Trials of a minibinder against the bS18 acetyltransferase

The target is the bacterial [ribosomal protein bS18]-alanine N-acetyltransferase.

Target sequence: MNIRASEETDLARILQIENSVFQNSAWTRAMISDELTLNVDRKTWVIDSNKELVGYCMLRYGPNEVHLVNMAVDPSLQKMGIGKKLLIHFLDNIPKYSSAYLEVKRGNFPAIKLYLNAGFKDISIREGYYPDGEDAIVMCLNK

Starting binder sequence: ESEEKRAVREALQPYFPDDADIEPEKIEDGDEAIYRVTVRVRNARGRTTEQFFIARVVPDGDDPETERPLRVYLLPRPVFDN

Co-folded model of the target and the binder:
């Protein structure tokens, strides 16, 4: 498996995964396209398996902080450690003295465990954050 | 309409048709407000589809003596396999 910076030609494959994972909460083609545009305030890392893109994570940068705003893995390839590889790569490539933030469904115990093991800590709860009324846990890692 | 709701609509509008119904609802108040946003679009068959977003609205500037622009982040949730 190979992790690399995204390219604009990845749009169709990323959108395919995005729609499969997020359904009616998926970002539009235009939103994904904007995240893939070269800009100092954003970065998308992708992971390839057998020459096919199978996962991605999207980051937004602010002063001394990085926000993991989107992450997905091809549903057919889940439980193969792809999410963990993307997470480790993301954390290895953020600036020193930065804080990393994310939101995760309160009931997503596998993801929460993954983030805790990587050094994230839960810092607050946002009630009713998701469309189904489920709460989000806000997690933070200080580098 | 509040300045925060207008900022959320303006951040989302470019991604949807001009007649899309963009409804921000504040779910967390404070220095950084959180909005759940429902976007409704009528498709070619006359049916309405819904999409959902989370928007974080922050002041973009430190000077309380001037109007500070609002910065909007669109936040889907990260998802992992189990």
């Amino acid at each position: 498996m190979n992790i690399r910076a995204s390219e604009e030609t990845d749009l169709a494959r990323i959108l395919q995964i995005e729609n499969s994972v997020f359904q009616n909460s998926a970002w539009t083609r235009a939103m994904i396209s904007d995240e893939l545009t070269l800009n100092v305030d954003r970065k998308t890392w992708v992971i390839d398996s057998n020459k096919e893109l199978v996962g991605y994570c999207m980051l937004r940068y602010g002063p001394n902080e990085v926000h993991l705003v989107n992450m997905a893995v091809d549903p057919s390839l889940q439980k193969m450690g792809i999410g963990k590889k993307l997470l480790i790569h993301f954390l290895d490539n953020i600036p020193k003295y930065s804080s990393a933030y994310l939101e995760v469904k309160r009931g997503n115990f596998p993801a929460i465990k993954l983030y805790l093991n990587a050094g994230f800590k839960d810092i607050s709860i946002r009630e009713g954050y998701y469309p189904d009324g489920e709460d989000a846990i806000v997690m933070c890692l200080n580098k | 309409e509040s300045e925060e709701k207008r900022a959320v609509r303006e951040a989302l509008q470019p991604y949807f048709p001009d007649d899309a119904d963009i409804e921000p609802e504040k779910i967390e108040d404070g220095d950084e407000a959180i909005y759940r946003v429902t976007v409704r679009v009528r498709n070619a068959r006359g049916r309405t589809t819904e999409q959902f977003f989370i928007a974080r609205v922050v002041p973009d500037g430190d000077d309380p003596e001037t109007e500070r622009p609002l910065r909007v982040y669109l936040l889907p949730r990260p998802v992992f396999d189990n």

All structures and binding outcomes here come from predictions of the complex and its interface, not from measurement.

Trial 1 makes R36E/L75I in the starting design, and the modelled interface deteriorates. The binder's Arg36, on the second strand, had hydrogen-bonded to the backbone of target Gly128, while its Leu75, on the fourth, rested against target Val69. The variant cannot be placed reliably, so there are no new contacts to read. Glutamate cannot donate a hydrogen bond as arginine does, which may matter more than the modest reshaping at 75. Neither edit is kept.

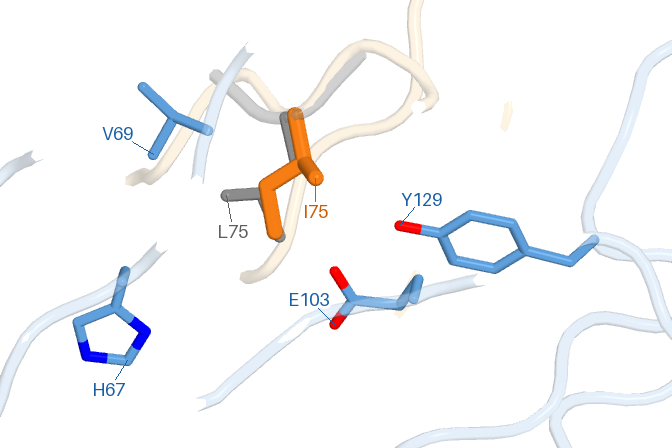
L75I near target His67, Val69, Glu103 and Tyr129, with the old side chain in gray, the new one in orange and target residues in blue. Only one of the repeated predictions is pictured each time, with dashes for its possible hydrogen bonds; the text counts only contacts that most of the models share.

Trial 2 tries F53Y/P76S, and the binder is more likely to bind, by the model. On its third strand, Tyr53 covers target Trp27 and Met31 just as phenylalanine did. In the loop, Ser76 retains proline's contacts with target Trp27 and Asn70, and trades packing on target Val69 for a backbone hydrogen bond to it. Proline has no amide hydrogen to offer, so freeing that backbone is a plausible source of the gain, though the edits are not tested apart. Binder Leu74 also reaches target Met31, while binder Gln51 loses its bond to target Ala26. This becomes the best design so far.

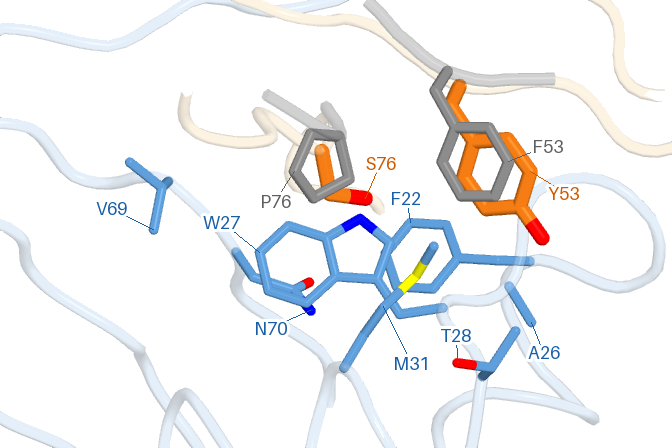
P76S and F53Y, with target Trp27, Met31, Val69 and Asn70.

With E32D/L75I in trial 3, the modelled interface improves. The binder's loop residue Glu32 sat close to the like charge of target Glu65; the shorter aspartate leaves it and just grazes target Arg126, probably easing a repulsion. Binder Ile75 keeps leucine's packing on target His67 and Val69 and adds Glu103. Nearby, binder Tyr73 now packs against and hydrogen-bonds to target His67, although binder Arg71 approaches the like-charged target Arg60. Both edits are carried forward, and the presence of L75I here suggests that R36E was the trouble in trial 1.

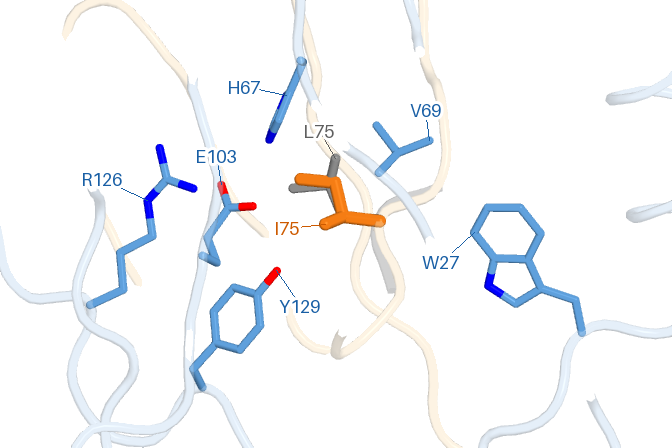
L75I, with target His67, Val69, Glu103 and Arg126.

Trial 4 introduces D32P/R71K/I75W, which leaves the design less likely to bind, by the model. Neither Pro32 nor Lys71 of the binder holds a lasting contact. Its Trp75 still lies on target His67 and Val69, but touches Arg60 in place of Glu103. Binder Tyr73 loses its packing on that arginine and its bond to target His67, and the salt bridge from binder Arg56 to target Glu65 goes too. The large indole may be crowding its neighbors. The trial 3 design remains the best design so far.

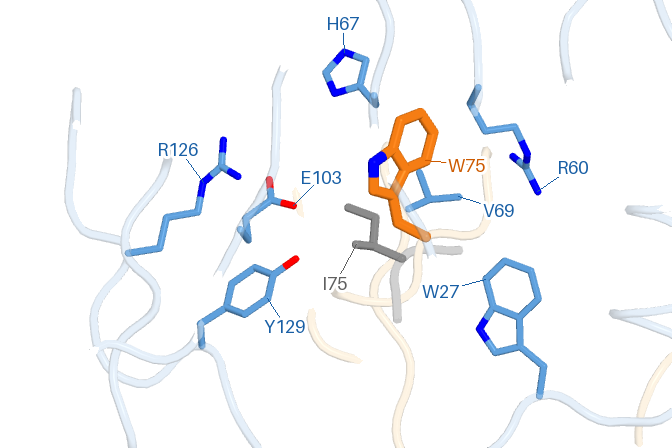
I75W, with target Arg60, His67, Val69 and Glu103.

In trial 5, Y53Q/I75E, the modelled interface deteriorates sharply. Binder Tyr53 had covered target Trp27 and Met31, and binder Ile75 lay against target His67, Val69 and Glu103. No dependable placement emerges for the variant. Both edits put polar groups on largely nonpolar surfaces, and the glutamate would bring a negative charge toward target Glu103, so either could be responsible.

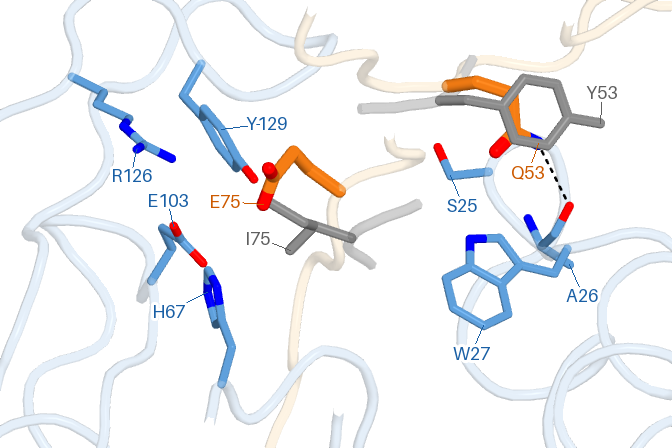
I75E and Y53Q, with target Trp27, His67, Glu103 and Arg126.

Y73A/F80M, in trial 6, makes the binder much less likely to bind, by the model. On the fourth strand, alanine replaces none of Tyr73's packing on target Arg60, His67 and Val69, nor its hydrogen bond to His67. In the binder's tail, Phe80 had nestled among target Met71, Gly83, Lys84, Ala111 and Leu114, whereas methionine reaches only Ala111. The binder's Arg56 salt bridge and part of its Ile75 packing also disappear. Separate patches weaken together, so the cost cannot be assigned to either edit.

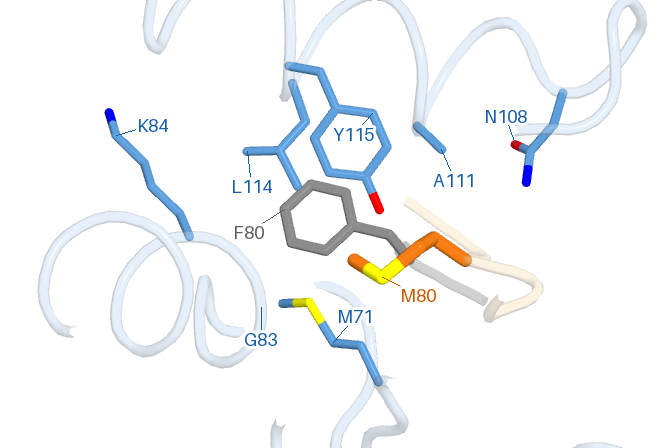
F80M, with target Met71, Gly83, Lys84, Ala111 and Leu114.

Trial 7 brings R71H/I75S, and the modelled interface deteriorates markedly. Binder His71 no longer sets a like charge beside target Arg60, which ought to help, but it finds no stable partner. Binder Ser75 hydrogen-bonds to target Tyr129 and gives up isoleucine's packing on His67, Val69 and Glu103. Again binder Tyr73 leaves target His67 and the binder's Arg56 salt bridge breaks. A small polar side chain seems a poor substitute for nonpolar bulk here.

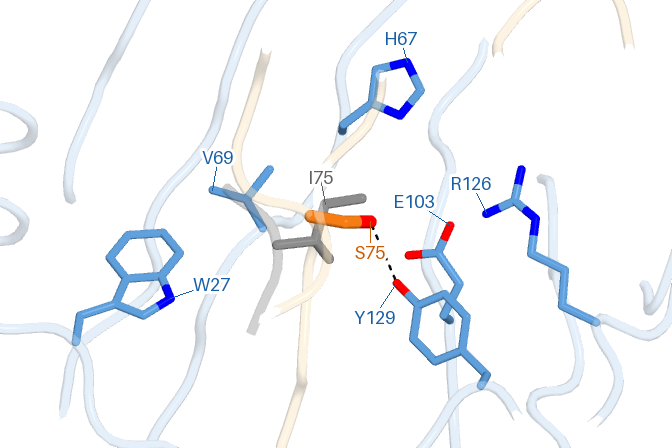
I75S, with target His67, Val69, Glu103 and Tyr129.

After F52Y/P78F in trial 8, the modelled interface is essentially unchanged. Binder Tyr52 preserves phenylalanine's backbone hydrogen bond to target Asn24 and its packing on Asn24 and Pro131. On the binder's fifth strand, Pro78 only brushed target Met71 and Glu103. Phenylalanine extends toward target Phe22, Met71, Asn108, Tyr115 and Tyr130 but merely skims them, and binder Val79 comes off target Phe22. Added bulk without close packing apparently buys little, and the edits are not kept.

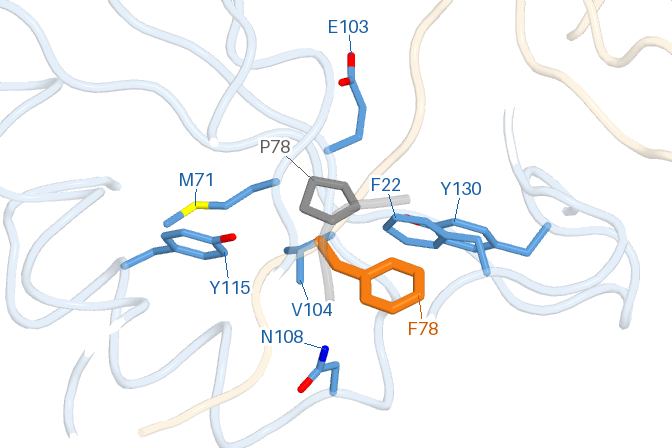
P78F, with target Phe22, Met71, Asn108, Tyr115 and Tyr130.

Trial 9 tests S76F/R77H, and the design is less likely to bind, by the model. Binder Phe76 keeps the backbone bond to target Val69 and the packing on Trp27 and Asn70, and adds packing on Val69. Next along, binder Arg77 had hydrogen-bonded to target Ser25 and lain against Tyr129 and Tyr130; histidine touches Ser25 and Tyr130 without that bond. Binder Tyr73 loses its bond to target His67, which binder Arg56 now engages. With gains and losses this mixed, the contacts give no clear explanation.

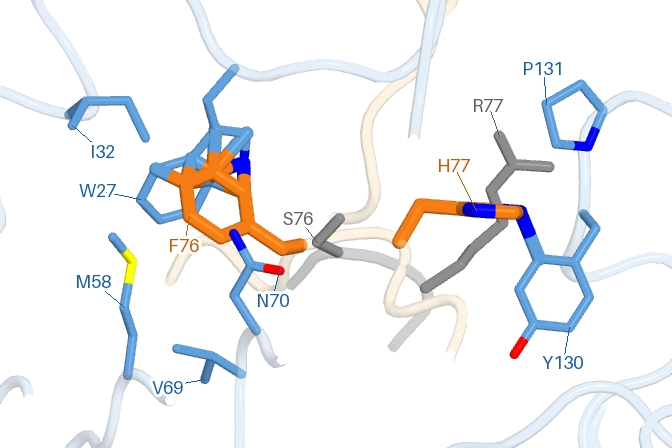
R77H and S76F, with target Trp27, Val69, Asn70 and Tyr130.

K26V/F80V in trial 10 leaves the binder about as likely to bind, by the model. Position 26, on its first strand, has no persistent target contact before or after. Binder Val80 keeps target Gly83 and Leu114 and picks up Tyr115, while losing Met71, Lys84 and Ala111. New hydrogen bonds from binder Arg36 and Asn82 to the target backbone may compensate. An aromatic ring thus appears dispensable at 80, but the best design so far is unchanged.

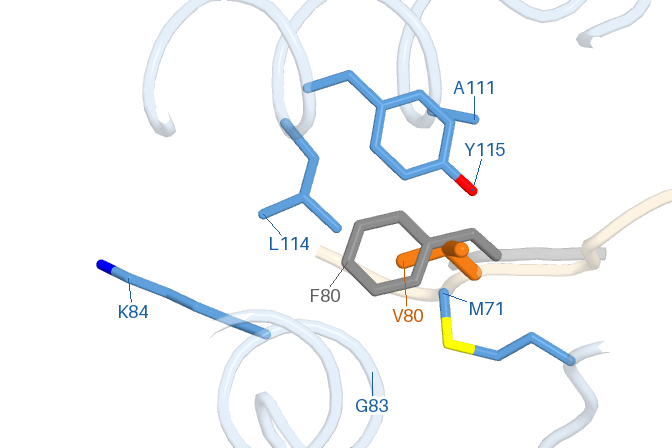
F80V, with target Met71, Gly83, Leu114 and Tyr115.

Trial 11 combines I34K/L74W/R77K, and the modelled interface deteriorates badly. On the binder's second strand, Ile34 had packed against target Arg126 and Tyr129. Lysine forms a salt bridge with target Glu103 but puts its charge beside Arg126, and binder Glu28 loses its own salt bridge to that arginine. Binder Trp74 retains target Trp27 but not Met31, and binder Lys77 only grazes target Phe22 and Tyr130. The new ion pair seemingly cannot repay these losses.

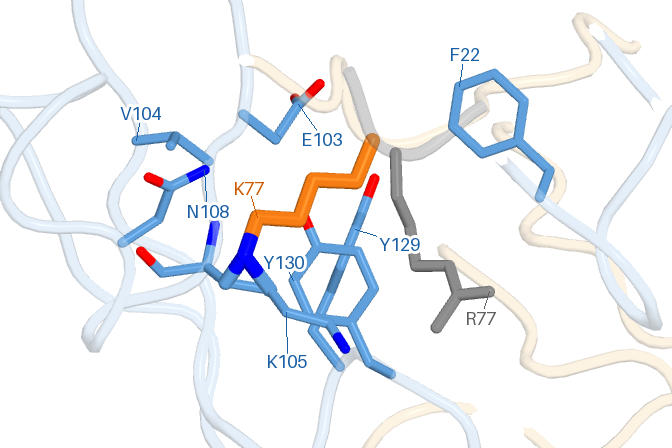
R77K, with target Phe22, Lys105, Tyr129 and Tyr130.

With E28Q/L74T/D81T, trial 12 gives a design less likely to bind, by the model. On the binder's first strand, Gln28 reduces the salt bridge with target Arg126 to a hydrogen bond. Binder Thr74 gives up leucine's packing on target Trp27 and Met31 for glancing contact with Arg60 and Val69. In the tail, binder Asp81 had touched target Gln78 and Lys79, bonding to the latter's backbone, whereas threonine sits against Ala111. Each edit surrenders something, and any could contribute.

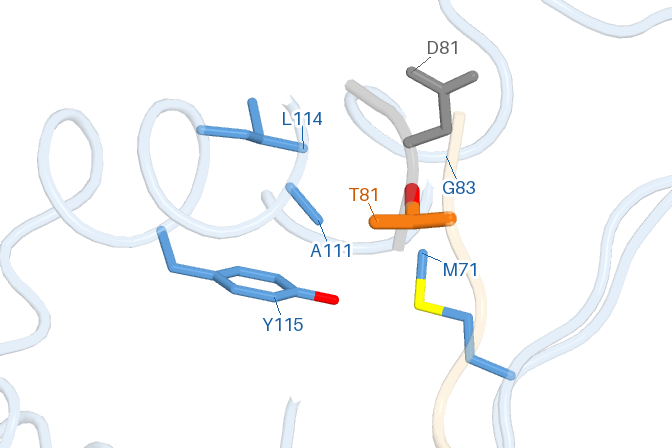
D81T, with the old binder laid onto the new pose and target Met71, Gly83, Ala111 and Leu114 drawn.

Trial 13 makes F16V/I75V, and the modelled interface deteriorates steeply. The binder's loop residue Phe16 had covered target Thr28 and Met31, and its Ile75 had met target His67, Val69 and Glu103. The prediction no longer settles on a position for the binder. Both replacements stay hydrophobic but are smaller, suggesting that reach matters at one site or both.

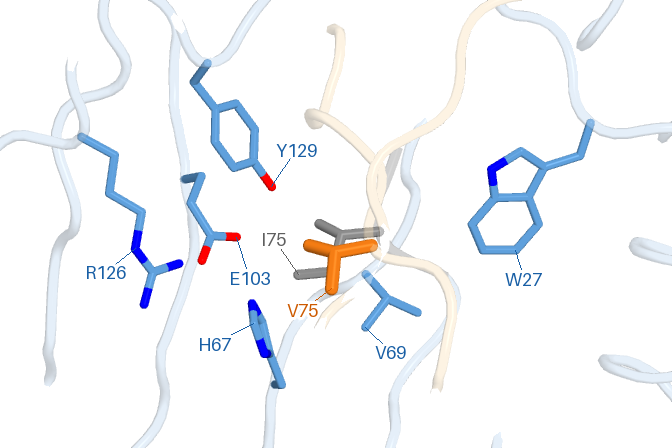
I75V, with target His67, Val69 and Glu103.

For F52Y/R56N/I75Q in trial 14, the result is a binder far less likely to bind, by the model. Its Tyr52 again keeps the contacts with target Asn24 and Pro131, so suspicion falls on the other edits. On the binder's third strand, the short, neutral Asn56 loses arginine's salt bridge with target Glu65. Binder Gln75 exchanges isoleucine's packing for a hydrogen bond to target His67, while binder Tyr73 loses its bond to that histidine.

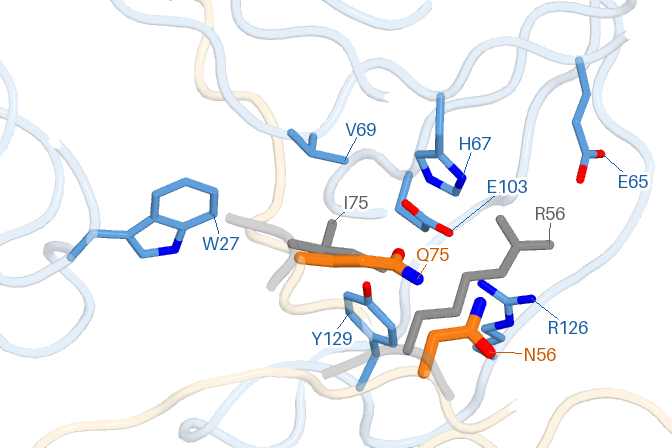
I75Q and R56N, with target Glu65, His67, Val69 and Glu103.

In trial 15, Y15R/Y53S, the modelled interface deteriorates severely. From the binder's first helix, Tyr15 had packed on target Ala30 and Met31 and hydrogen-bonded to Asp34, while binder Tyr53 covered target Trp27 and Met31. The variant has no trustworthy bound arrangement. Arginine might in principle pair with target Asp34, but the edits together probably strip the aromatic cover from around target Met31.

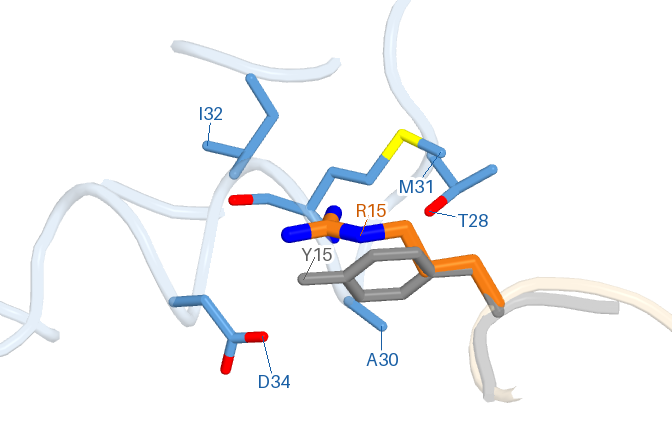
Y15R, with the variant laid onto the earlier design's pose and target Ala30, Met31 and Asp34 drawn.

Trial 16 pairs Y15R/I34L, and this design too is much less likely to bind, by the model. Its placement is again uncertain, even with binder Tyr53 intact. Leucine is a mild change from binder Ile34, which lay on target Arg126 and Tyr129, although it suits a strand less well. The repeated setback points toward losing the binder's Tyr15, without isolating it.

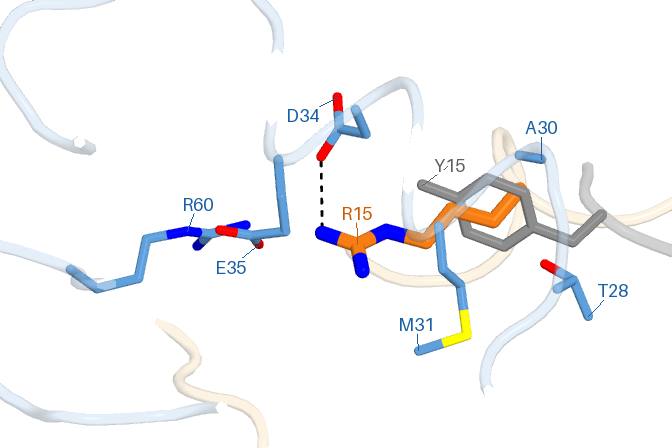
Y15R, with target Ala30, Met31, Asp34 and Glu35.

With F16W/E50D in trial 17, the modelled interface deteriorates greatly. Binder Trp16 still touches target Thr28 but loses phenylalanine's contact with Met31. On the binder's third strand, Asp50 just brushes target Asn24, as glutamate did. The visible changes are small for so large a drop. Taken with trial 13, they hint that position 16 needs a close fit, which neither a smaller nor a larger side chain supplies.

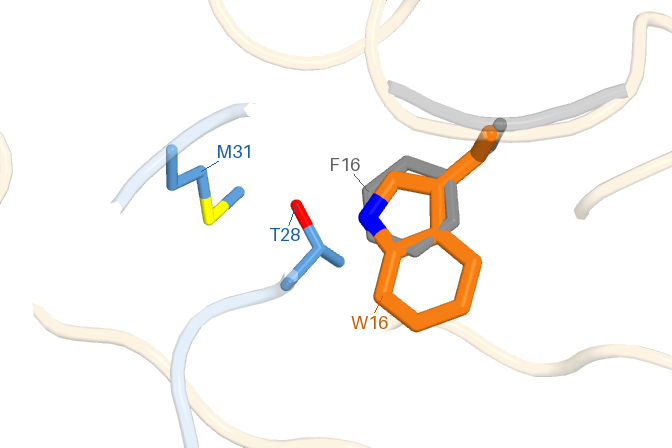
F16W, with target Thr28 and Met31.

Trial 18 applies R36L/R56L/F80I, leaving the binder far less likely to bind, by the model. No convincing pose is found. Leucine side chains can reproduce neither the bond from binder Arg36 to target Gly128 nor the salt bridge from binder Arg56 to target Glu65. Isoleucine also shrinks the binder's Phe80 beside target Met71 and Leu114, but since valine was tolerated there, the arginines are the likelier cause.

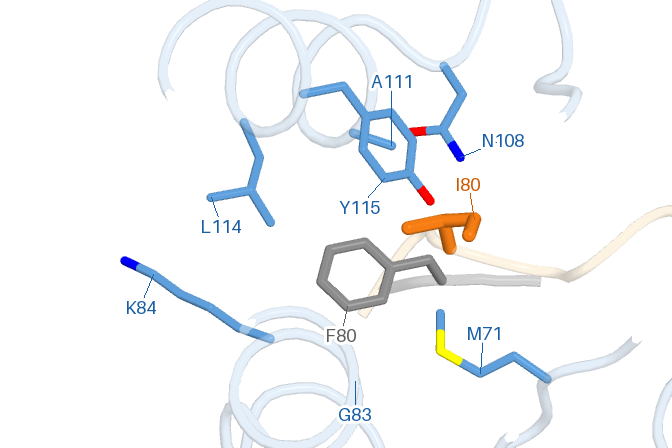
F80I, with target Met71, Gly83, Ala111 and Leu114.

Trial 19 makes R77E/P78L/N82Q, and the modelled interface improves greatly. Binder Glu77 gives up arginine's contacts with target Ser25 and Tyr129 but keeps Tyr130, packs on Phe22, forms a salt bridge with Lys105 and makes a backbone hydrogen bond with Met71. Where proline made only light contact, binder Leu78 packs against target Leu68, Asn70, Met71 and Leu102. Binder Gln82 loses asparagine's contact with target Gly81 and finds no lasting replacement. The gain probably comes from complementary charge and a better-seated fifth strand, though no edit is isolated. All three are kept.

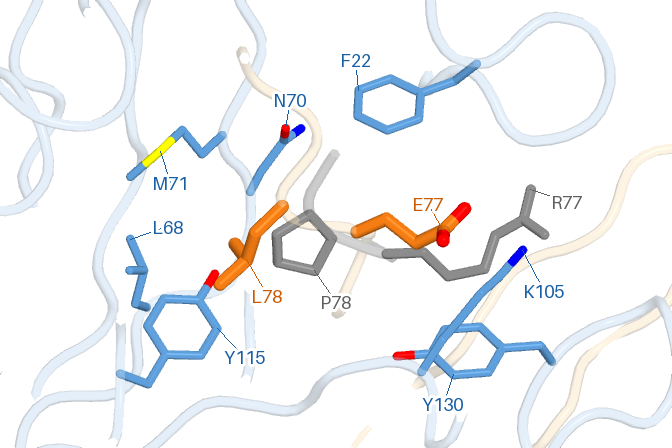
R77E and P78L, with target Phe22, Leu68, Met71, Lys105 and Tyr130.

The trial 19 design is the best overall, carrying E32D/F53Y/L75I/P76S/R77E/P78L/N82Q. Its interface is confidently predicted, and by the model it is far more likely to bind than the starting design.

Final binder sequence: ESEEKRAVREALQPYFPDDADIEPEKIEDGDDAIYRVTVRVRNARGRTTEQFYIARVVPDGDDPETERPLRVYLISELVFDQ

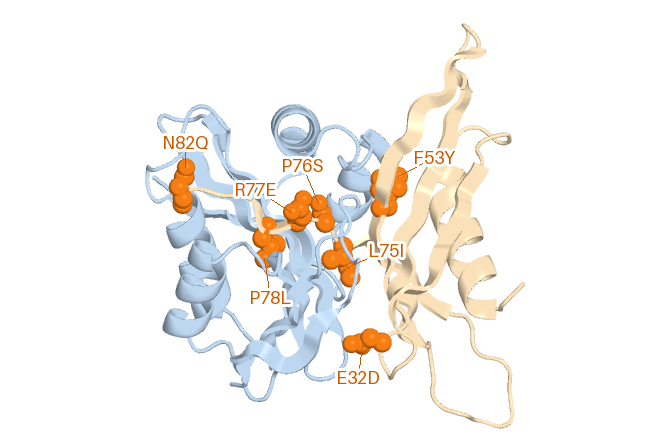
The whole final complex, with the target in pale blue, the binder in pale orange and side chains that differ from the start as orange spheres.

Against this target, the predictions favor a binder whose residues 76 to 79 hydrogen-bond through their backbone to target Val69, Met71 and Val73, without proline at 76 or 78. They favor an acid at binder position 77 facing target Lys105, leucine at 78 against target Leu68 and Leu102, and a nonpolar side chain at 80 near target Leu114. Around target Trp27 and Met31, the preferred cover is the binder's Tyr15, Phe16, Tyr53 and Leu74. Binder position 52 accepts phenylalanine or tyrosine, while Tyr73 and Ile75 suit target His67 and Val69.

The predictions also favor acids at binder positions 28 and 32 for target Arg126, with nonpolar Ile34 alongside, and arginines at binder positions 36 and 56 for the target's Gly128 backbone and Glu65. Although these readings rest on combined edits, the changes to avoid appear to be removing those arginines, placing positive charge beside target Arg126, stripping or resizing the cover over target Met31, and making binder position 75 polar, smaller or much bulkier.